The surface we are looking at belongs to a metallo-beta-lactamase domain-containing protein from Pseudomonadota. In the middle lie loops rich in histidine. On one side, a helix offers an arginine and a histidine, and on the other, a helix and its neighbouring loops mix hydrophobic side chains with charged ones.

Here is the target: MKLQVLGCAGGIGGRERFTTSLLVDDNLLLDAGTGLTGLDVDQLARIDNVFITHSHLDHVAGLALLVDAVQGRRNAPIVVHATEIIINALKRHLFNWILWPDFAAIPDAAHPALQWKVVGHGDTVELGGRRLTSHAVNHTVGSAAYLVQNGRSGFLFTGDMASTPELWTAIGNEVKLSKVIVDCSFANAERWLAEKSMHFCPASLIEDIHAMNDAIEFLIYHLKPGQEDLIMQELETGGGGRPFRALKCGDVFEF

And here is our starting minibinder, 89 residues long: MTEQEAIEQLLEQQEAKYNIIYDEIVAEMYAEAAEDGSEQAYRNVAEDAQLMYEMIQETIAAQVQDYLAINDLEQAAIDIANGGFPPNQ

Computed backbone of the complex, before any changes:
Amino acid sequence: MKLQVLGCAGGIGGRERFTTSLLVDDNLLLDAGTGLTGLDVDQLARIDNVFITHSHLDHVAGLALLVDAVQGRRNAPIVVHATEIIINALKRHLFNWILWPDFAAIPDAAHPALQWKVVGHGDTVELGGRRLTSHAVNHTVGSAAYLVQNGRSGFLFTGDMASTPELWTAIGNEVKLSKVIVDCSFANAERWLAEKSMHFCPASLIEDIHAMNDAIEFLIYHLKPGQEDLIMQELETGGGGRPFRALKCGDVFEF
Amino acid sequence: MTEQEAIEQLLEQQEAKYNIIYDEIVAEMYAEAAEDGSEQAYRNVAEDAQLMYEMIQETIAAQVQDYLAINDLEQAAIDIANGGFPPNQ
Repeated sequence: MKLQVLGCAGGIGGRERFTTSLLVDDNLLLDAGTGLTGLDVDQLARIDNVFITHSHLDHVAGLALLVDAVQGRRNAPIVVHATEIIINALKRHLFNWILWPDFAAIPDAAHPALQWKVVGHGDTVELGGRRLTSHAVNHTVGSAAYLVQNGRSGFLFTGDMASTPELWTAIGNEVKLSKVIVDCSFANAERWLAEKSMHFCPASLIEDIHAMNDAIEFLIYHLKPGQEDLIMQELETGGGGRPFRALKCGDVFEF
Repeated sequence: MTEQEAIEQLLEQQEAKYNIIYDEIVAEMYAEAAEDGSEQAYRNVAEDAQLMYEMIQETIAAQVQDYLAINDLEQAAIDIANGGFPPNQ
């Protein structure tokens, strides 16, 4: 199972700064930020399933454009999975015939370009030898993390989150989990800002994950420009030898 | 003043500004739901209001973070005394 980081930033502004979109095995997308714009149309057309963590624009900015770009090149809908609240927000505020066409009704309702599929917290979806499980996280209402597993290994993609001890308890028994992709965009001095906006700083992340297996590598994404080294240093200093790595656009992992 | 005190006061001032806007928008959204009258219309407003509140918290946290990246605590004390940081962001 191959994971390709198409984008992992909270904003744009440079040749290599794209918002969050993670590609699994060329056909499964986790979040649909601007990072997907680096794919050509044949690559975009291979995406069959999209899982959305939450509806903030940096996680969905490319979704409407993806569906439009490939509608004439596919024989089946792109299936977009999210919690019901997030799907309803995308229907009301993006695919609403005002901002963008409702591709769930295009070309017709019997053969749509887009299909919505609710994935509630705790639900599991099987996709071609891969198992995806939705977990609630403390961010916006309806926000989800996704555990992605094959028969040998797996990773957790948290989306954006703050302290959610029940997540780590639920994941802590997964013997085949090797990596966690988690946001940390505030330094320790900014802990109050992180808490108010439902994000981590290094100290609060380390407090949350303290019982997790020491061999799990934490891939830090959504890093604030100009703060990357400070945040990573604070994680290393407080992390007790636990492996932390700054995630970068273009990174590739095998699972 | 400490950095934490500056953060708390700047957040409080920004929250007061956005709470006025939030209350006005949500009141309009509920007025529209009342014209529709369906349970689904009211549920949609409740979901949107929650998502909007959470977006506002993210927005003011980013504004305060960006402000303090370029202004020292002496400038923050001046701006706090004047009712918040200037609209140069």

The binder lays its second helix across this surface, with its first helix at one edge. Every verdict here rests on computed structures and interface predictions, not on measured affinities. We compare each design with the best so far, which we call the reference. Residues belong to the binder unless I assign them to the target.

## Design 1: A62->F

Our model estimates that A62->F boosts binding. The alanine, on helix 2, has no lasting contact, whereas phenylalanine reaches the target's S185, F186 and H199. The ring plausibly fills unused space, outweighing the contact Q65 loses with target L193. This becomes the reference.

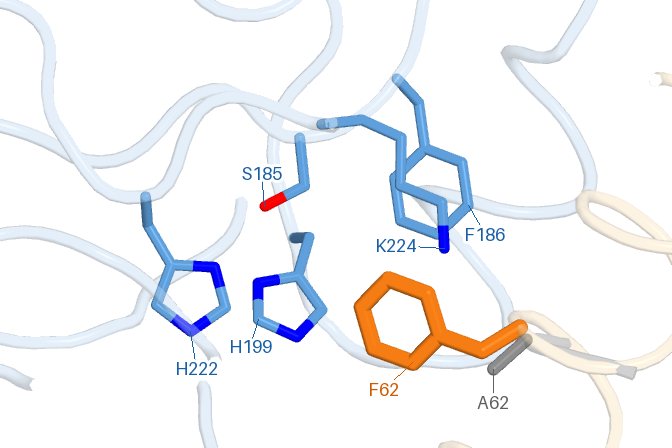
A62->F, with the old side chain gray, the new one orange, and target residues including S185, F186 and H199 blue. These views use one predicted model apiece and draw its polar contacts as dashes; some don't hold up in repeat predictions, and the text doesn't count them.

## Design 2: E47->D + D66->P

Given E47->D + D66->P, the model expects greatly diminished binding. The shorter D47 only grazes the target's I85 and R92, losing a salt bridge, and P66 gives up another, to target K224. Proline may also distort helix 2, and F62 does shift its contacts. We cannot divide the blame, and keep neither mutation.

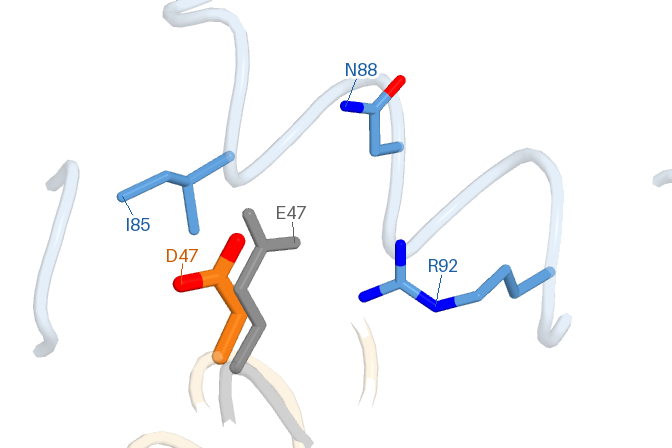
E47->D beside target I85, N88 and R92.

## Design 3: E3->R

E3->R likely makes the binder neither tighter nor looser than the reference, by our prediction. Early in helix 1, the glutamate just brushes target A189, while arginine forms a salt bridge with target E190. Water may compete for this pairing, limiting its value. The reference stays.

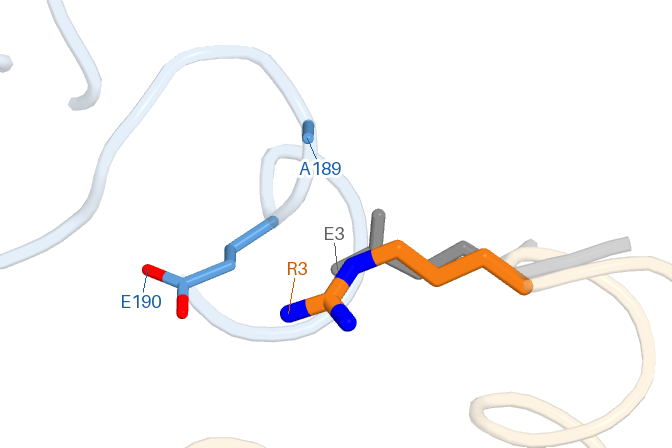
E3->R with target A189 and E190.

## Design 4: N44->Q + F62->M

The complex with the N44->Q + F62->M variant is predicted to hold less tightly than the reference. On helix 2, glutamine still rests against target R92 but loses asparagine's hydrogen bond. Flexible methionine sustains none of the ring's contacts. Either loss could matter, and we set both mutations aside.

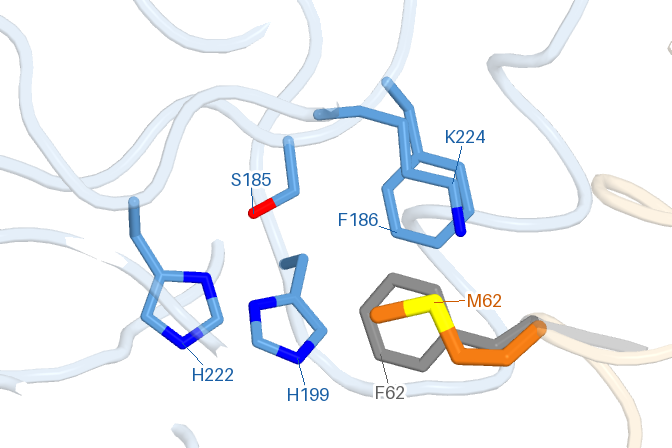
F62->M near target S185, F186 and H199.

## Design 5: D48->E + Q65->H

Once D48->E + Q65->H is introduced, predicted binding weakens. On helix 2, E48 preserves the contacts with target R92 and H93, although neighbouring E47 loses its salt bridge. H65 keeps a hydrogen bond to target E190 but drops those to the target's Q227 and S185 backbone. A thinner polar network may explain the result, and neither mutation stays.

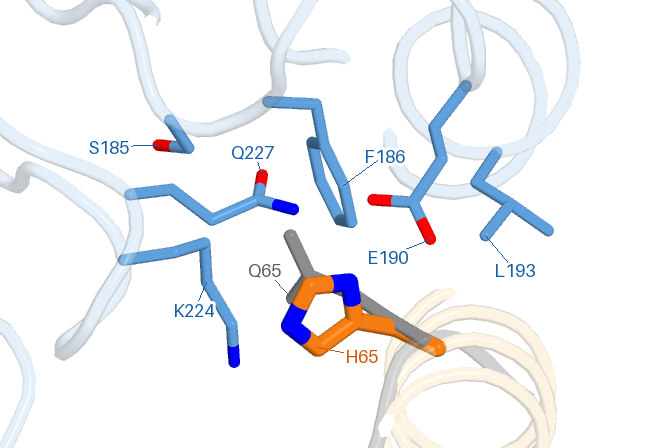
Q65->H among target S185, F186, E190, K224 and Q227.

## Design 6: E54->K + F62->I

Our model estimates that E54->K + F62->I sharply diminishes binding. It cannot place this binder reliably, so we have no new contacts to read. In the reference, which we keep, E54 on helix 2 touches target T140, V141 and M198 and hydrogen-bonds to that valine's backbone. Reversing its charge could be costly, as could removing the ring at 62.

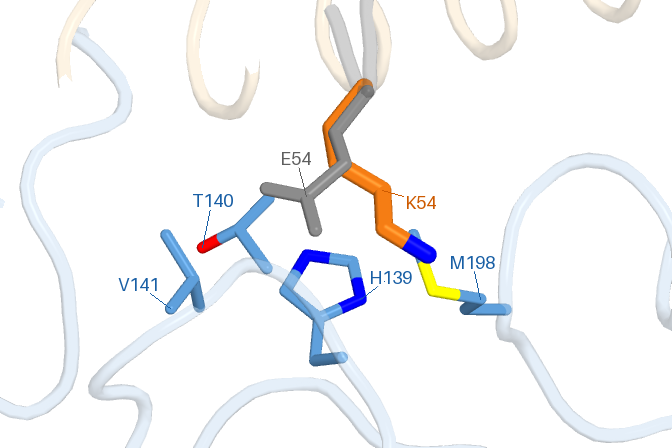
E54->K laid onto the reference pose, beside target T140, V141 and M198.

## Design 7: N44->L

Given N44->L, the model expects essentially unaltered binding. Leucine loses the hydrogen bond to target R92 but leans on both that arginine and target N88. Meanwhile, E47 trades its salt bridge for a hydrogen bond to the same N88. Gains and losses may cancel, and we keep asparagine.

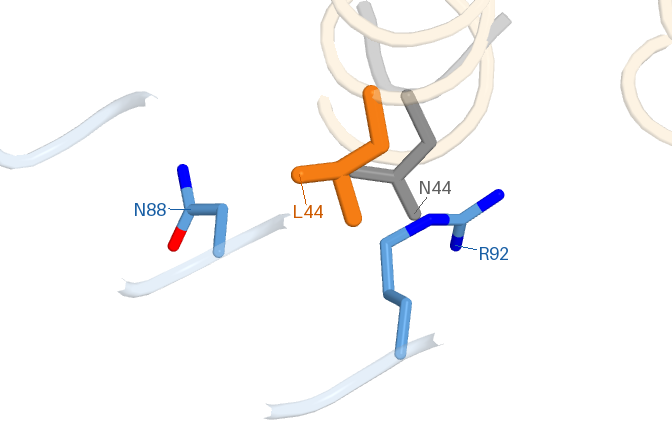
N44->L next to target N88 and R92.

## Design 8: N44->D

N44->D likely leaves predicted binding level with the reference. Aspartate replaces the hydrogen bond to target R92 with a salt bridge. That arginine already pairs with E47 and D48, so another acid perhaps adds little. The reference is unchanged.

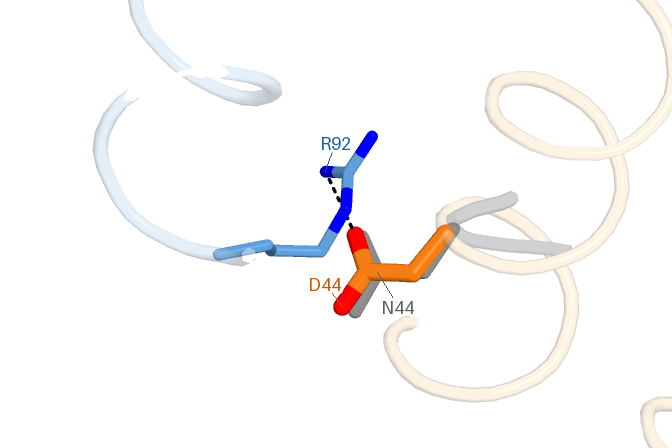
N44->D with target R92.

## Design 9: N44->D + E58->K

The complex with N44->D + E58->K is predicted to be far looser than the reference, and no dependable placement emerges. Since N44->D alone is neutral, suspicion falls on E58->K, in the middle of helix 2. The glutamate hydrogen-bonds to target H56 and H199. Nearby target D160 might seem to invite a positive charge, but charged lysine cannot accept hydrogen bonds. We discard the pair.

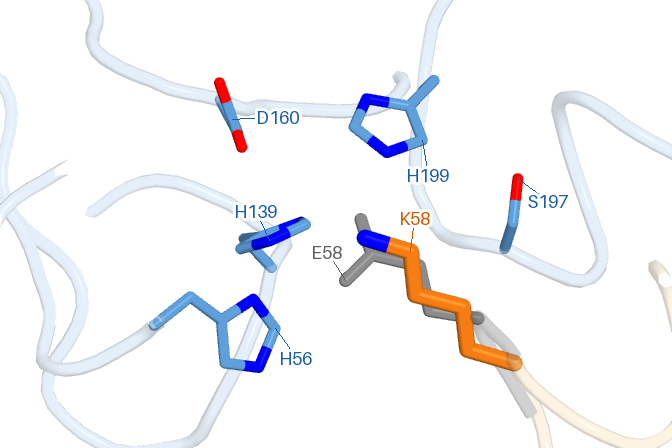
E58->K amid target H56, H139, D160 and H199.

## Design 10: Q4->R

Once Q4->R is introduced, the modelled binder is neither tighter nor weaker. Both side chains merely skim target W192 from helix 1. Elsewhere, Q57 gains a hydrogen bond to target K196 and L11 loses touch with target W192, possibly an even trade. Glutamine stays.

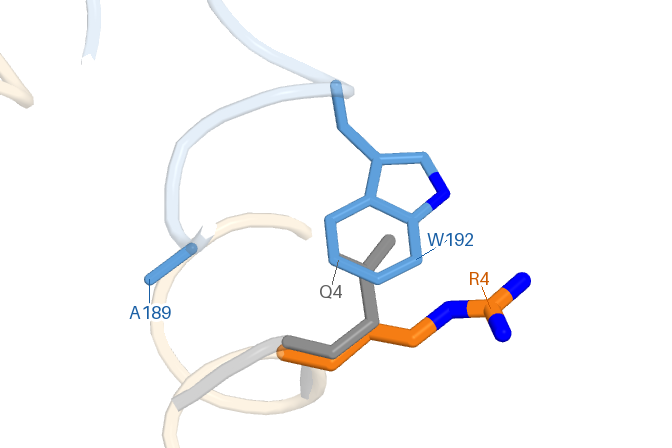
Q4->R near target A189 and W192.

## Design 11: N44->W + D66->R

Our model estimates that N44->W + D66->R greatly reduces binding. Tryptophan lies against target R92 without the former hydrogen bond. Arginine has no stable partner, and puts a positive charge where aspartate paired with target K224. Repulsion is plausible, although the bulky tryptophan may contribute too. We keep the reference.

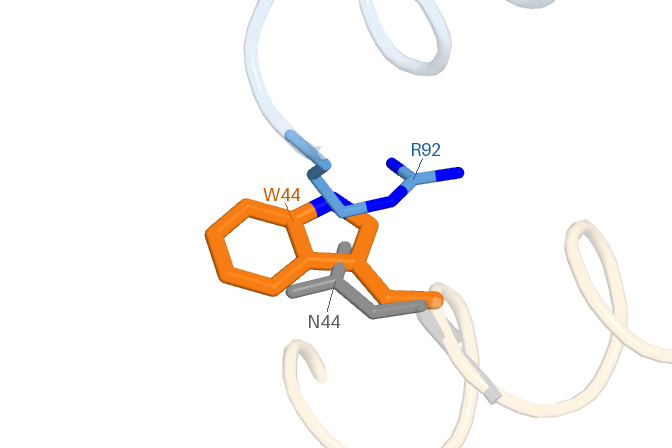
N44->W beside target R92.

## Design 12: E15->R + E54->H

Given E15->R + E54->H, expected binding is about the same. On helix 1, R15 gives up the salt bridge to target K196. H54 still meets target T140 and M198 but lets go of target V141. The contacts do not explain why these losses cost so little. Neither mutation goes forward.

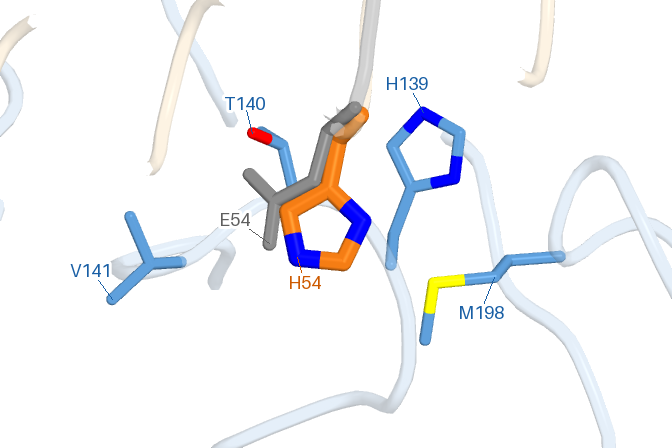
E54->H with target T140, V141 and M198.

## Design 13: A61->S + Q65->S

A61->S + Q65->S likely makes a tighter binder than the reference, the model predicts. On helix 2, S61 retains alanine's contact with target L193 and adds a hydrogen bond to its backbone. S65 loses glutamine's bonds to target S185 and Q227, keeps the one to target E190, and gains one to target K224. Small hydroxyl groups may suit this close approach, though we cannot credit either alone. Both join F62 in the new reference.

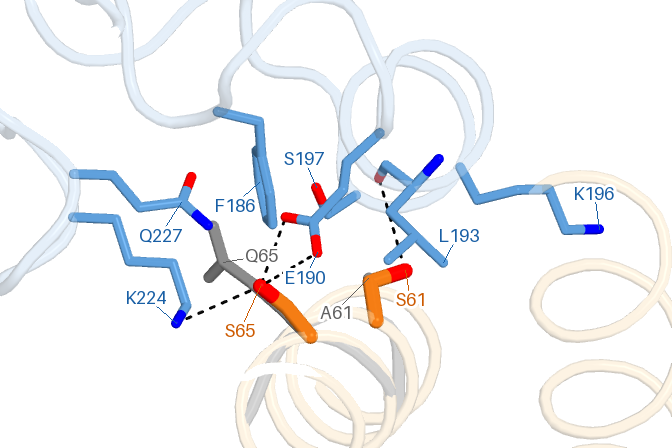
A61->S + Q65->S among target F186, E190, L193 and K224.

## Design 14: M55->L + S65->A

The M55->L + S65->A complex is computed to hold less tightly than the reference. Leucine, like methionine, sits against target H56 from helix 2. Alanine still touches target F186 and K224 but cannot hydrogen-bond to target E190 or K224. The missing hydroxyl is the visible loss, though leucine's branched shape could also matter. We retain M55 and S65.

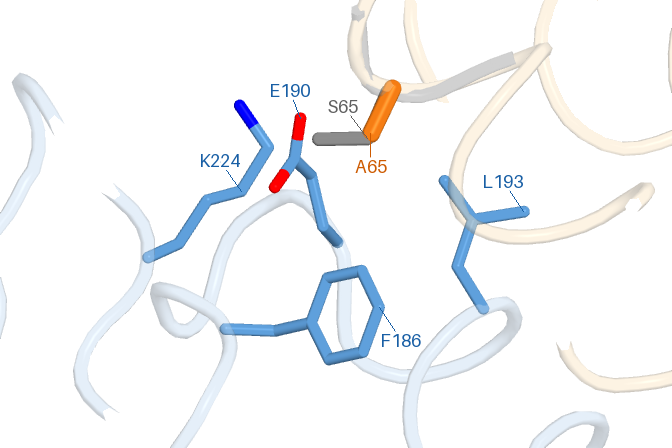
S65->A beside target F186, E190 and K224.

## Design 15: E3->R + L11->F

Once E3->R + L11->F is introduced, the binder becomes tighter in the model. In the current reference E3 lies near target E190, so arginine turns a like-charge encounter into a salt bridge. Along helix 1, F11 exchanges leucine's contact with target L193 for target W192 and stays against target K196. Q4 also settles onto that tryptophan, while E15 loses its salt bridge. E3->R was neutral earlier, so the gain may reflect the aromatic ring, the changed surroundings, or both. The pair enters the reference.

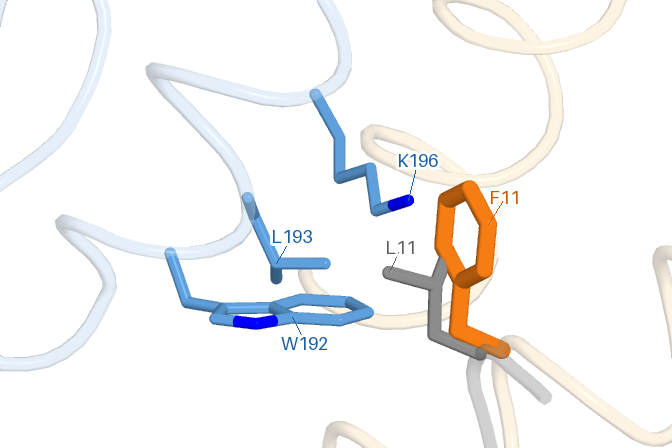
L11->F with target W192, L193 and K196.

## Design 16: D48->G + E58->H

Our model estimates that D48->G + E58->H diminishes binding. Glycine abandons the salt bridge to target R92 and the hydrogen bond to target H93, and may loosen the helix. H58 still bonds to target H199 but no longer to target H56. Any relief from removing a negative charge near target D160 seems insufficient, and the reference stands.

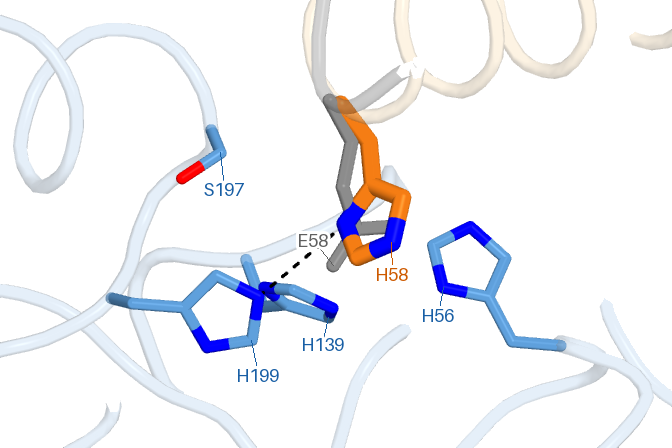
E58->H among target H56, H139, S197 and H199.

## Design 17: F11->W + N44->E

Given F11->W + N44->E, the model expects much the same binding. The larger ring meets the same target residues, W192 and K196, apparently to no extra benefit. E44 touches target R92 but loses the hydrogen bond and forms no salt bridge. We adopt neither.

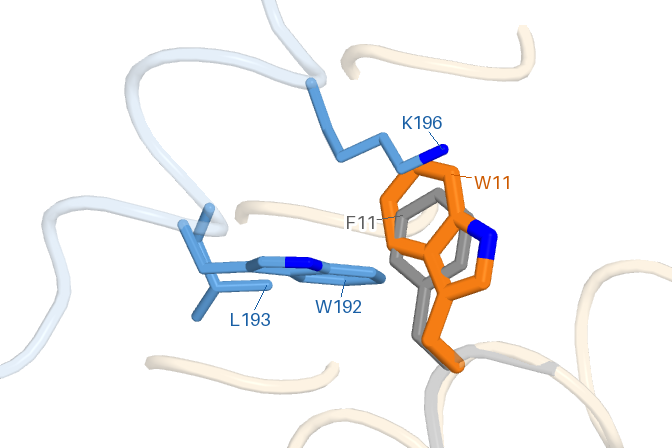
F11->W beside target W192, L193 and K196.

## What this surface wants

The best overall is design 15, which carries E3->R + L11->F + A61->S + A62->F + Q65->S. Its interface is confidently modelled, and its predicted binding is far better than that of the starting binder.

Here is its sequence: MTRQEAIEQLFEQQEAKYNIIYDEIVAEMYAEAAEDGSEQAYRNVAEDAQLMYEMIQETISFQVSDYLAINDLEQAAIDIANGGFPPNQ

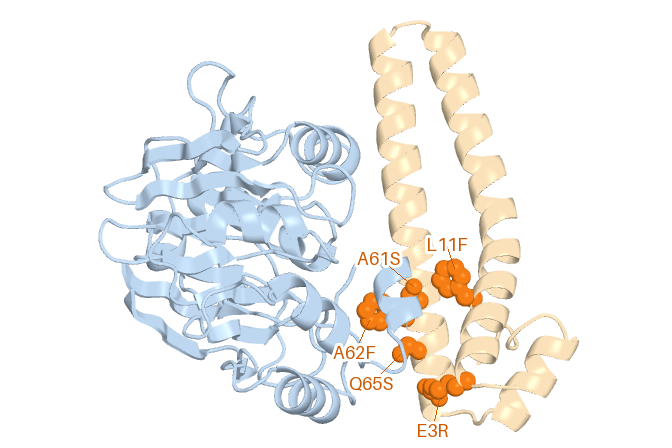
The whole final complex, with the target pale blue, the binder pale orange, and side chains that differ from the start as orange spheres.

On helix 2, the predictions favor an aromatic ring at 62, against the target's F186, H199 and K224, flanked by small hydrogen-bonding side chains at 61 and 65. They favor keeping acids at 47 and 48 for target R92 and H93, at 58 for target H56 and H199, and at 66 for target K224. On helix 1, they favor an aromatic residue at 11 against target W192, together with arginine at 3 opposite target E190. Positions 4 and 44 tolerate some substitution without predicted gain.

The warnings all come from paired mutations, so they are less certain individually. The predictions disfavor lysine at 58 most clearly, and also designs that put proline or arginine at 66, remove the ring at 62, or strip hydrogen bonds from 48 or 65.